The nanobody covers a patch of β-strands and adjoining loops on the single-stranded DNA-binding protein of an Acidimicrobiia bacterium. This surface presents a tryptophan, a phenylalanine and several aliphatic side chains among acidic and basic residues. All structures and binding effects described here come from computation, and none is an experimental measurement.

Target sequence: MDMNLVVLTGTLATAPELREFASGARLFRMLVTVRQDEPRKRVDVVPVTLWDPPASLLAEKLERGRRVMVIGAAQRRFWEAKEGRKNRVEIVADHVTPRPVDAEADESG

Starting nanobody: DVQLVESGGGLVQPGGSLRLSCAASESISSINPIAWYRQGPGEQRELVAVIRFLGTTRYADSVKGRFTISRDNAKNMVYLLMSNLRPEDTAVYYCNRDPDNPWGQGTQVTVSS

This is the structural model for those sequences.
Amino acid sequence: MDMNLVVLTGTLATAPELREFASGARLFRMLVTVRQDEPRKRVDVVPVTLWDPPASLLAEKLERGRRVMVIGAAQRRFWEAKEGRKNRVEIVADHVTPRPVDAEADESG
Amino acid sequence: DVQLVESGGGLVQPGGSLRLSCAASESISSINPIAWYRQGPGEQRELVAVIRFLGTTRYADSVKGRFTISRDNAKNMVYLLMSNLRPEDTAVYYCNRDPDNPWGQGTQVTVSS
Repeated sequence: MDMNLVVLTGTLATAPELREFASGARLFRMLVTVRQDEPRKRVDVVPVTLWDPPASLLAEKLERGRRVMVIGAAQRRFWEAKEGRKNRVEIVADHVTPRPVDAEADESG
Repeated sequence: DVQLVESGGGLVQPGGSLRLSCAASESISSINPIAWYRQGPGEQRELVAVIRFLGTTRYADSVKGRFTISRDNAKNMVYLLMSNLRPEDTAVYYCNRDPDNPWGQGTQVTVSS
């Protein structure tokens, strides 16, 4: 039995995008910046897609810089582009958990 | 590309049960989510049930308590068990991973006496 499970934390590189379909399906896409200091410094921007996002997550109004945890699976997505057939590995999420925000609005000083 | 093929539809009396099957051409262990949709005569396709790879499910209110979505990763199958069927459940049922993907032929479910 093959295993495919990804768990990561990071910060949103941009505001997530929500796409709605006539059928009522919803697609929530985001880019998560993952930083590592060890074994060496690197920064990866990881595409993450969450189908049928919970309303509570949409109500968070997530923005660039918000810290999130993602649980999902790695999946290679293929599509046709003008330059030919393209593909990209993305994380298709089962769960996206934003870090709680307590009076996080930064006051000058 | 992953191909999904629906089967298991048929004619059933009100109150009856059917199990629909969604067979995948590749492993479904990394496909998230897989969902069932239906389209009644003259209607738009609507979402019926969703299952994620970790097993989280969600249902349309109209079928909650009557329909059960499940998956068997070893067999590359997703199922929709429909119980207590009503005439308004009559539709062509489709499974799909991504609404931007081409839809399959679907499987007809007809609930009639």

Residues are numbered sequentially along each chain, not by an antibody scheme, and all mutations are in the binder. In the starting model, CDR1 lies against target Trp51 and Val92, CDR2 reaches from target Asp52 to Asp94 and Leu5, and CDR3 meets target Arg19, Phe21 and Trp51. The framework touches the loop around target Ser23.

The first variant is Val50Arg + Asp100Glu. Val50 in CDR2 only grazes target Asp52, while Asp100 in CDR3 forms a salt bridge with target Arg19 and rests against Phe21. The pair is predicted to bind more tightly than the start and becomes the current lead. Arg50 forms a salt bridge with target Asp52, and the longer Glu100 keeps the old contacts while also reaching target Arg77. Better charge pairing is the likely reason, though either mutation could be responsible.

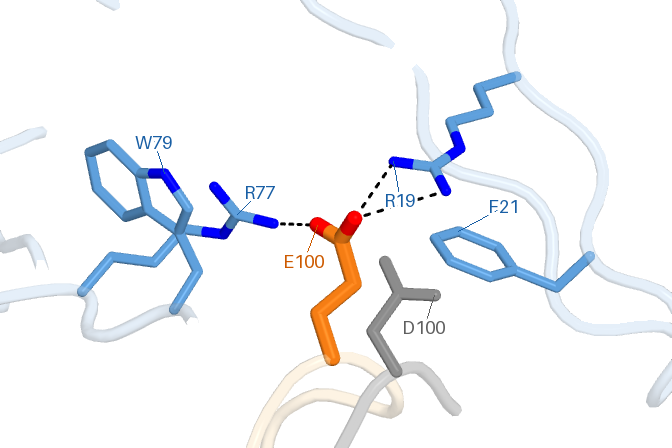
Asp100Glu, with the old side chain in gray, the new one in orange, and target Arg19, Phe21 and Arg77 in blue. Only one of the repeated predictions is pictured each time, with dashes for its possible hydrogen bonds; only those that persist from model to model count as bonds in the text.

Glu100Ile alone replaces the glutamate that pairs with target Arg19 and Arg77 and leans on Phe21. The calculation disfavors it. Isoleucine retains the contact with target Phe21 but forms neither salt bridge, which suggests that nonpolar contact cannot substitute for the negative charge here.

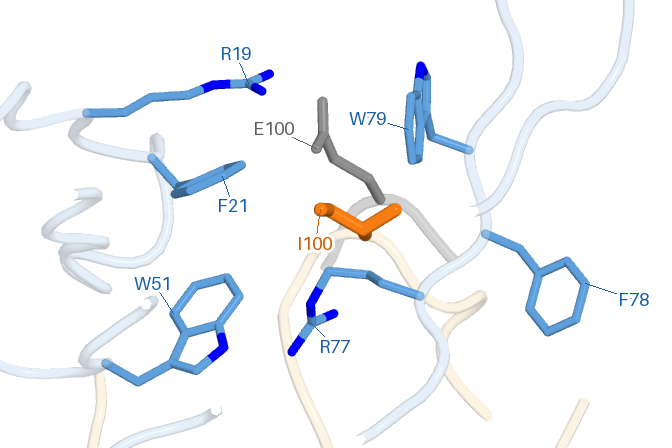
Glu100Ile beside target Arg19, Phe21 and Arg77.

Arg52Ala + Arg97Ser changes two arginines. Arg52 in CDR2 hydrogen-bonds to the backbone of target Trp51 and Asp52 and lies against Asp94, whereas Arg97 in CDR3 merely brushes target Trp51, Gln75 and Arg76. This variant is expected to reduce affinity. Ala52 still touches target Asp94 but loses the hydrogen bonds, and binder Asn32 loses its own to target Gln75 and Val92. These losses may outweigh some new packing nearby, although Ser97 could also contribute.

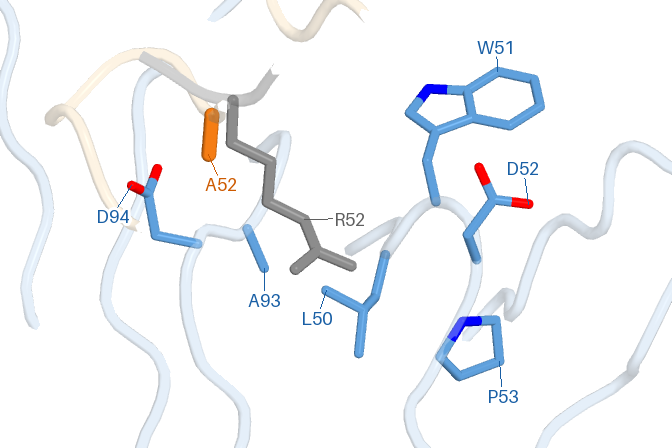
Arg52Ala near target Trp51, Asp52 and Asp94.

Leu54Tyr + Arg97His alters the same peripheral arginine along with Leu54 in CDR2, which contacts target Asp94 and hydrogen-bonds to it through the binder backbone. The result is far inferior by the score. No reliable binding orientation emerges, so new contacts cannot be assigned. Tyrosine may be too bulky for this site, but its effect is not isolated.

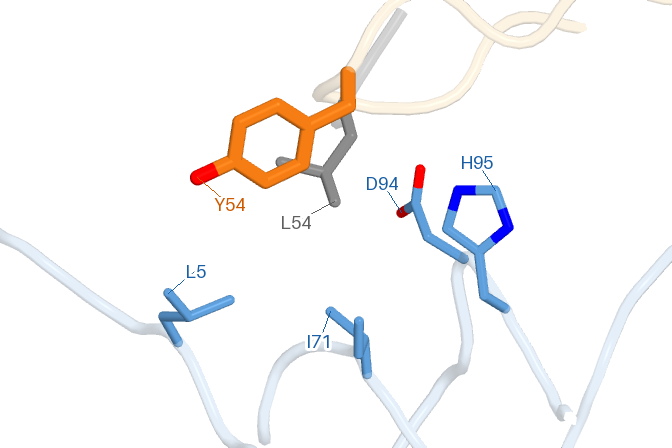
Leu54Tyr laid onto the current lead's pose, with target Leu5, Ile71 and Asp94.

In Pro33Asn + Pro102Leu, the CDR1 proline sits against target Trp51, and the CDR3 proline has no consistent target contact. The combination is predicted to destabilize the complex. Asn33 only skims target Trp51, Val92 and Ala93, and Leu102 finds no steady partner. A proline ring plausibly suits the tryptophan better than a polar amide does, and removing either proline could loosen its loop.

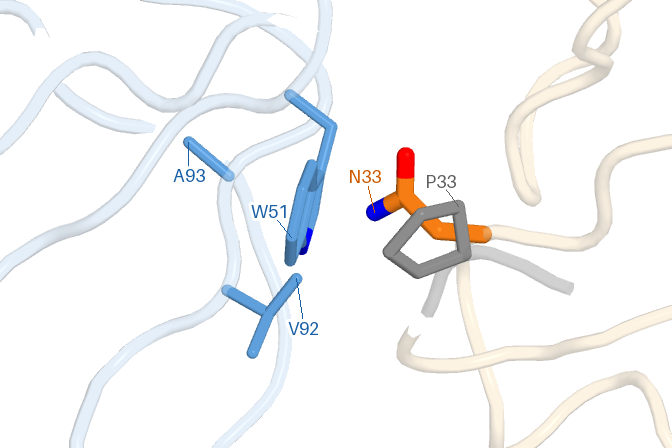
Pro33Asn next to target Trp51, Val92 and Ala93.

Phe53Val + Leu54Arg changes adjacent CDR2 residues: Phe53 covers target Leu5, Gly72 and Ala73, and Leu54 engages target Asp94. Weaker binding is predicted. Arg54 touches target Leu5 and gains a salt bridge with Asp94, but lacks the earlier backbone hydrogen bond, while Val53 scarcely reaches target Ala73 and Asp94. The added charge pair apparently does not repay the disturbed fit of the loop.

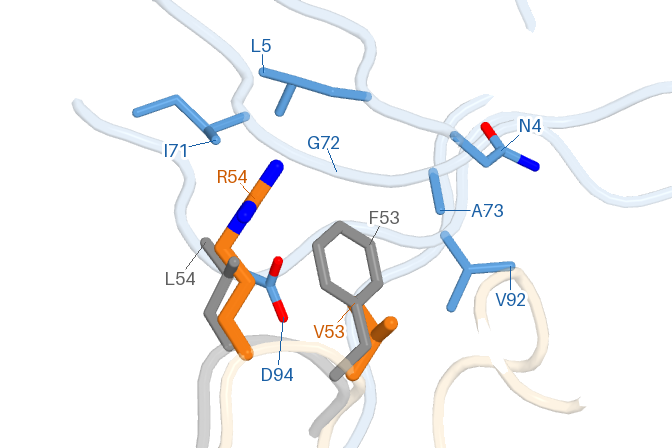
Phe53Val + Leu54Arg among target Leu5, Gly72, Ala73 and Asp94.

Phe53Val + Asp98Gly combines the same replacement of phenylalanine with a change in CDR3, where Asp98 touches target Trp51 and pairs with Arg77. It is strongly disfavored by the calculation, and the binder cannot be placed with confidence. Glycine removes the acidic side chain and adds flexibility, either of which might compound any cost of Val53.

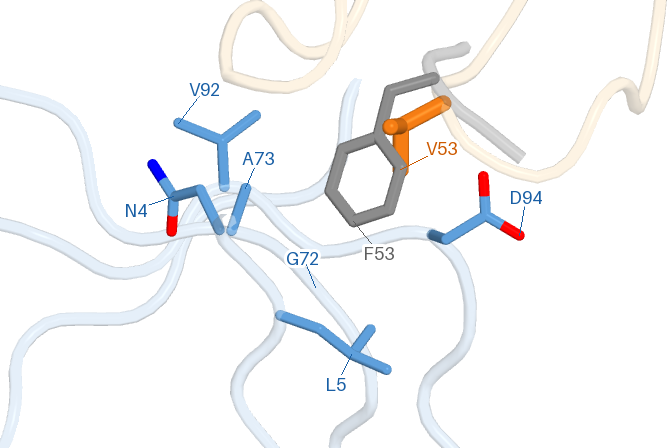
Phe53Val with target Leu5, Gly72 and Ala73.

Pro33Lys + Glu100Asn replaces the proline on target Trp51 and the glutamate that meets target Arg19, Arg77 and Phe21. This variant is predicted to bind much more weakly and has no dependable pose. Both positions seem sensitive from earlier variants, and the damage may reflect losing ring packing and charge pairing at once.

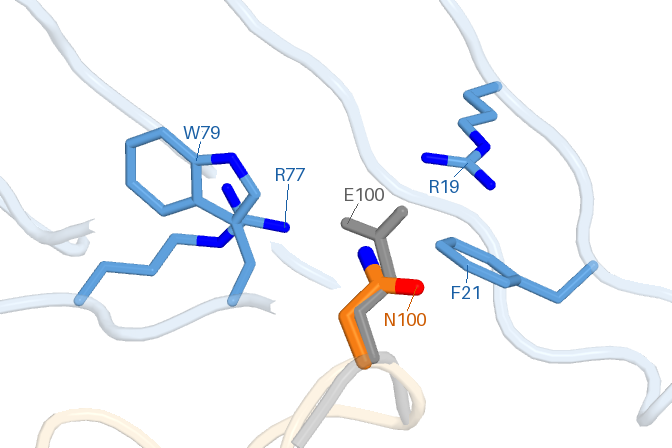
Glu100Asn superimposed on the current lead's pose, near target Arg19, Phe21 and Arg77.

Arg52Lys + Thr56Ser makes two conservative changes in CDR2. Arg52 bonds to the backbone of target Trp51 and Asp52, and Thr56 lightly touches target Asp94. The calculation favors the pair, and both mutations enter the current lead. Lys52 keeps the hydrogen bond to target Trp51 and the contact with Asp94, while Ser56 remains marginal. Binder Arg50 gains packing against target Trp51, and binder Arg58 loses its salt bridge with target Asp52. These mixed changes do not clearly explain the gain.

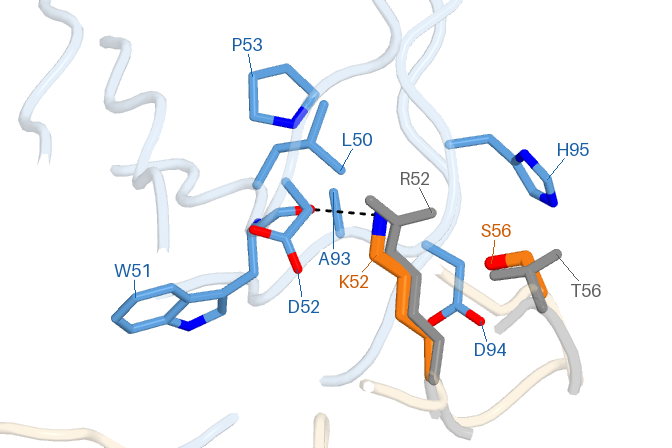
Arg52Lys + Thr56Ser around target Trp51, Asp52 and Asp94.

Phe53Pro is a single mutation at a residue whose only contact, in the current lead, is a backbone hydrogen bond to target Asp94. It is expected to enhance affinity and is carried forward. Pro53 nestles against target Ala73 and Val92. Binder Leu54 now reaches target Ile71 and Gly72, and binder Pro33 reaches target Val92, although binder Asn32 loses its hydrogen bond to that valine. Proline restricts the backbone and probably holds CDR2 in a shape that fits the strands more closely.

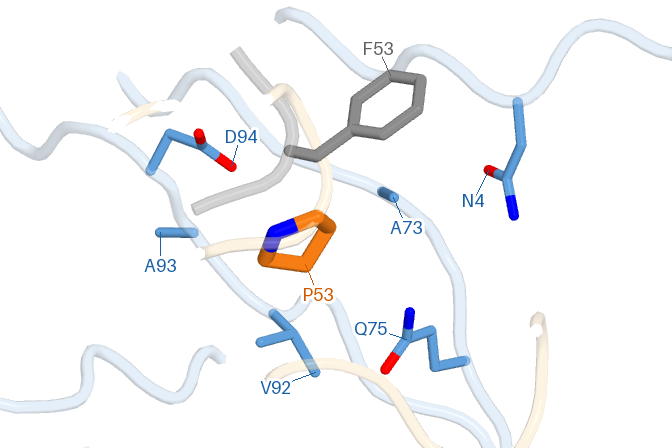
Phe53Pro beside target Ala73, Val92 and Asp94.

Arg50Asn + Lys52Leu replaces two positive side chains. Arg50 pairs with target Asp52 and lies against Trp51, while Lys52 bonds to that tryptophan's backbone and touches target Asp94. A large destabilization of the complex is predicted. Asn50 takes over the bond to the target backbone and Leu52 still touches Asp94, but the salt bridge disappears. The framework contacts also rearrange, and binder Leu47 loses its backbone hydrogen bond with target Ser23. Neutral residues probably complement this acidic region less well.

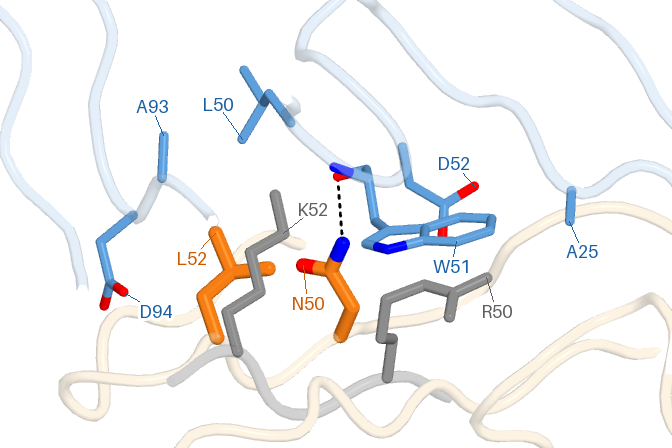
Arg50Asn + Lys52Leu facing target Trp51, Asp52 and Asp94.

Ser56Leu + Glu100Met spans two loops. In the current lead, Ser56 hydrogen-bonds to target Asp94 through both backbone and side chain, and Glu100 pairs with target Arg19 and contacts Phe21. By the score, the variant is greatly inferior, and its placement is uncertain. Neither nonpolar side chain can reproduce the polar bonds of the one it replaces, a likely cause of the drop.

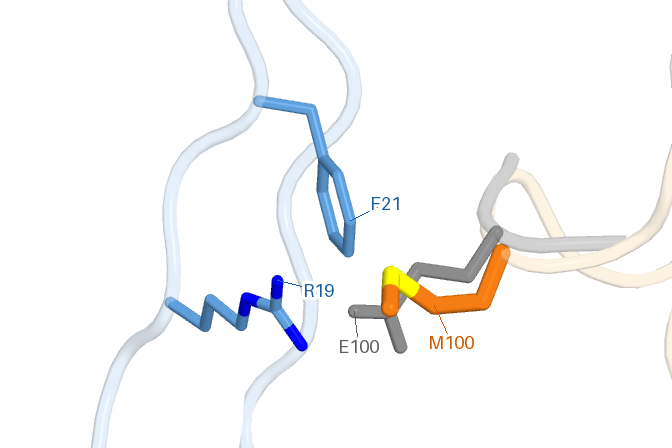
Glu100Met laid onto the current lead's pose, with target Arg19 and Phe21.

Asn32His + Asp98Met changes a CDR1 residue in faint contact with target Gln75 and a CDR3 residue resting on target Trp51. Affinity is expected to fall sharply. His32 now meets the tryptophan, Met98 has no stable contact, and the binder shifts, losing packing against target Ala22, Ser23 and Val92. A new salt bridge from binder Arg58 to target Asp52 and a backbone bond from binder Pro99 to target Ser23 apparently fail to compensate. Either mutation could drive the shift.

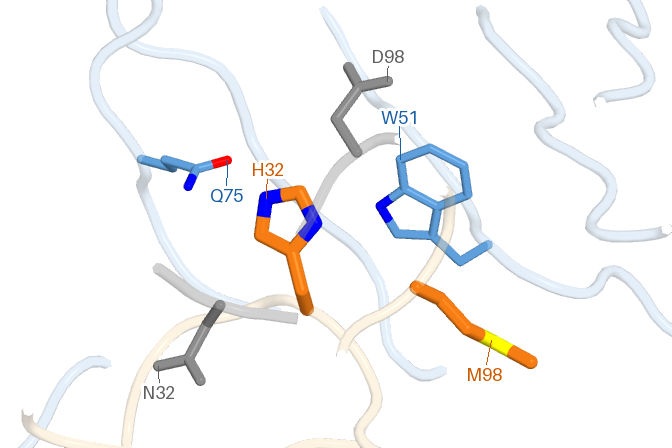
Asn32His + Asp98Met with target Trp51 and Gln75.

Leu54Glu + Ser56Gly alters two residues that hydrogen-bond to target Asp94, with Leu54 also covering target Leu5, Ile71 and Gly72. The calculation heavily disfavors this variant and yields no trustworthy pose. Glutamate would put a negative charge on a nonpolar patch beside an aspartate, and glycine would remove the bonding hydroxyl, so both are plausible liabilities.

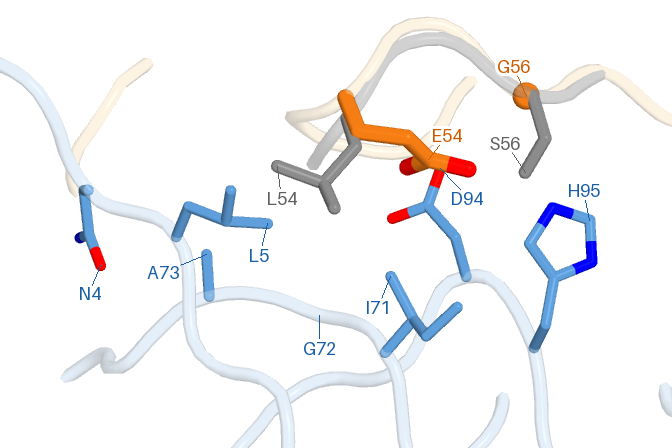
Leu54Glu + Ser56Gly overlaid on the current lead's pose, near target Leu5, Ile71, Gly72 and Asp94.

Asn32Leu + Arg58Thr replaces the asparagine that grazes target Gln75 and the CDR2 arginine lying against target Asp52. The pair is predicted to stabilize the complex and joins the current lead. Leu32 hydrogen-bonds through its backbone to target Gln75, and Thr58 both touches and hydrogen-bonds to target Asp52. A short hydroxyl side chain may serve better than an arginine that no longer forms a salt bridge, but the two contributions cannot be separated.

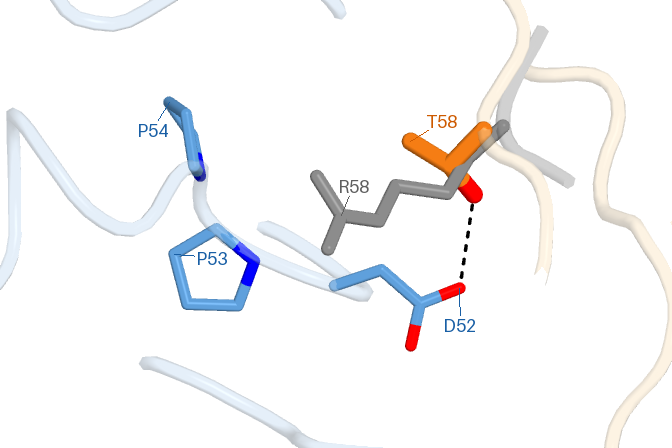
Arg58Thr beside target Asp52, Pro53 and Pro54.

Arg50Lys + Thr58Ser makes conservative changes to two partners of target Asp52: Arg50, which supplies the salt bridge and also contacts target Trp51, and Thr58, which supplies a hydrogen bond. Binding is predicted to be far weaker, with no well-defined orientation. Since the charge and hydroxyl both survive, the site may depend on shape, such as arginine's flat guanidinium group or threonine's methyl branch.

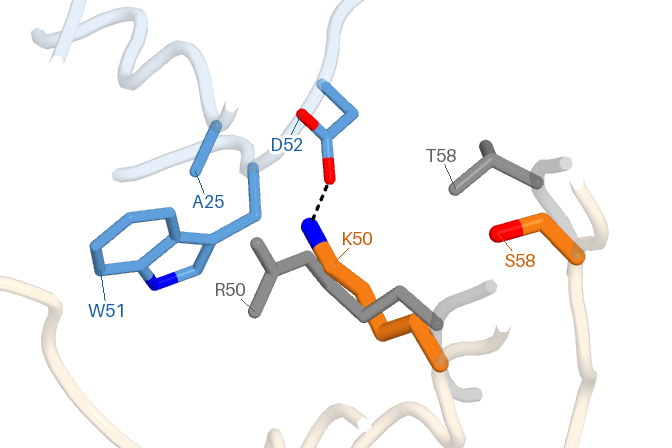
Arg50Lys + Thr58Ser near target Ala25, Trp51 and Asp52.

Lys52Thr + Gly55Leu changes the lysine bonded to the backbone of target Trp51 and a CDR2 glycine whose own backbone bonds to target Asp94. This variant is expected to reduce affinity greatly, and its pose is unresolved. Threonine may be too short to reach the target backbone, and leucine may distort a turn that relies on glycine.

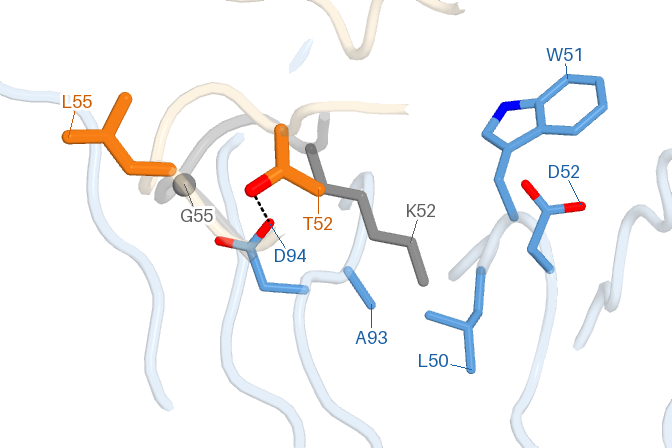
Lys52Thr + Gly55Leu with target Trp51, Asp52 and Asp94.

The best design overall carries Asn32Leu + Val50Arg + Arg52Lys + Phe53Pro + Thr56Ser + Arg58Thr + Asp100Glu. It is predicted to bind far more tightly than the starting nanobody, and its interface is modelled with confidence.

Final nanobody: DVQLVESGGGLVQPGGSLRLSCAASESISSILPIAWYRQGPGEQRELVARIKPLGSTTYADSVKGRFTISRDNAKNMVYLLMSNLRPEDTAVYYCNRDPENPWGQGTQVTVSS

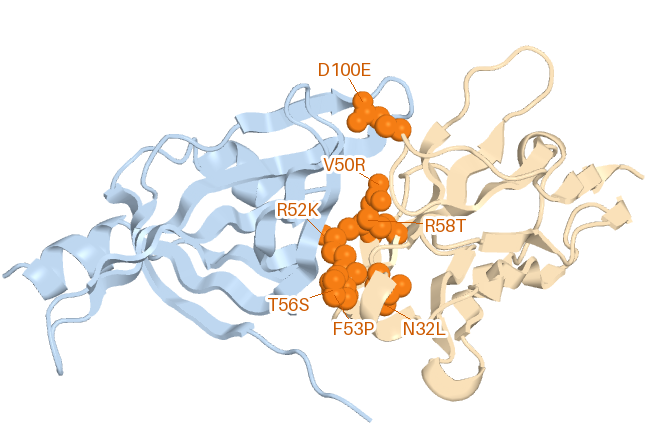
The whole final complex, with the target in pale blue, the binder in pale orange, and side chains that differ from the start as orange spheres.

The predictions favor a binder whose CDR2 engages both target Asp52 and Asp94. Binder Arg50 and Thr58 address the first, while the backbone of binder residues 54 to 56 and the Ser56 hydroxyl hold the second. Position 52 appears to need a long, basic side chain that reaches the backbone of target Trp51. Proline at 53 and leucine at 54 suit the nonpolar surface formed by target Leu5, Ile71, Gly72, Ala73 and Val92.

Outside CDR2, the models favor keeping binder Pro33, Asp98 and Pro99 around target Trp51, an acidic residue at 100 opposite target Arg19, and the framework against target Ser23. They argue against neutralizing positions 50, 52 or 100, putting charged or aromatic residues at 54, and adding bulk at 55 or 56. Even conservative changes at 50 and 58 call for caution. Only the benefit of Phe53Pro and the cost of Glu100Ile rest on single mutations, and the other preferences are inferred from paired changes and modelled contacts.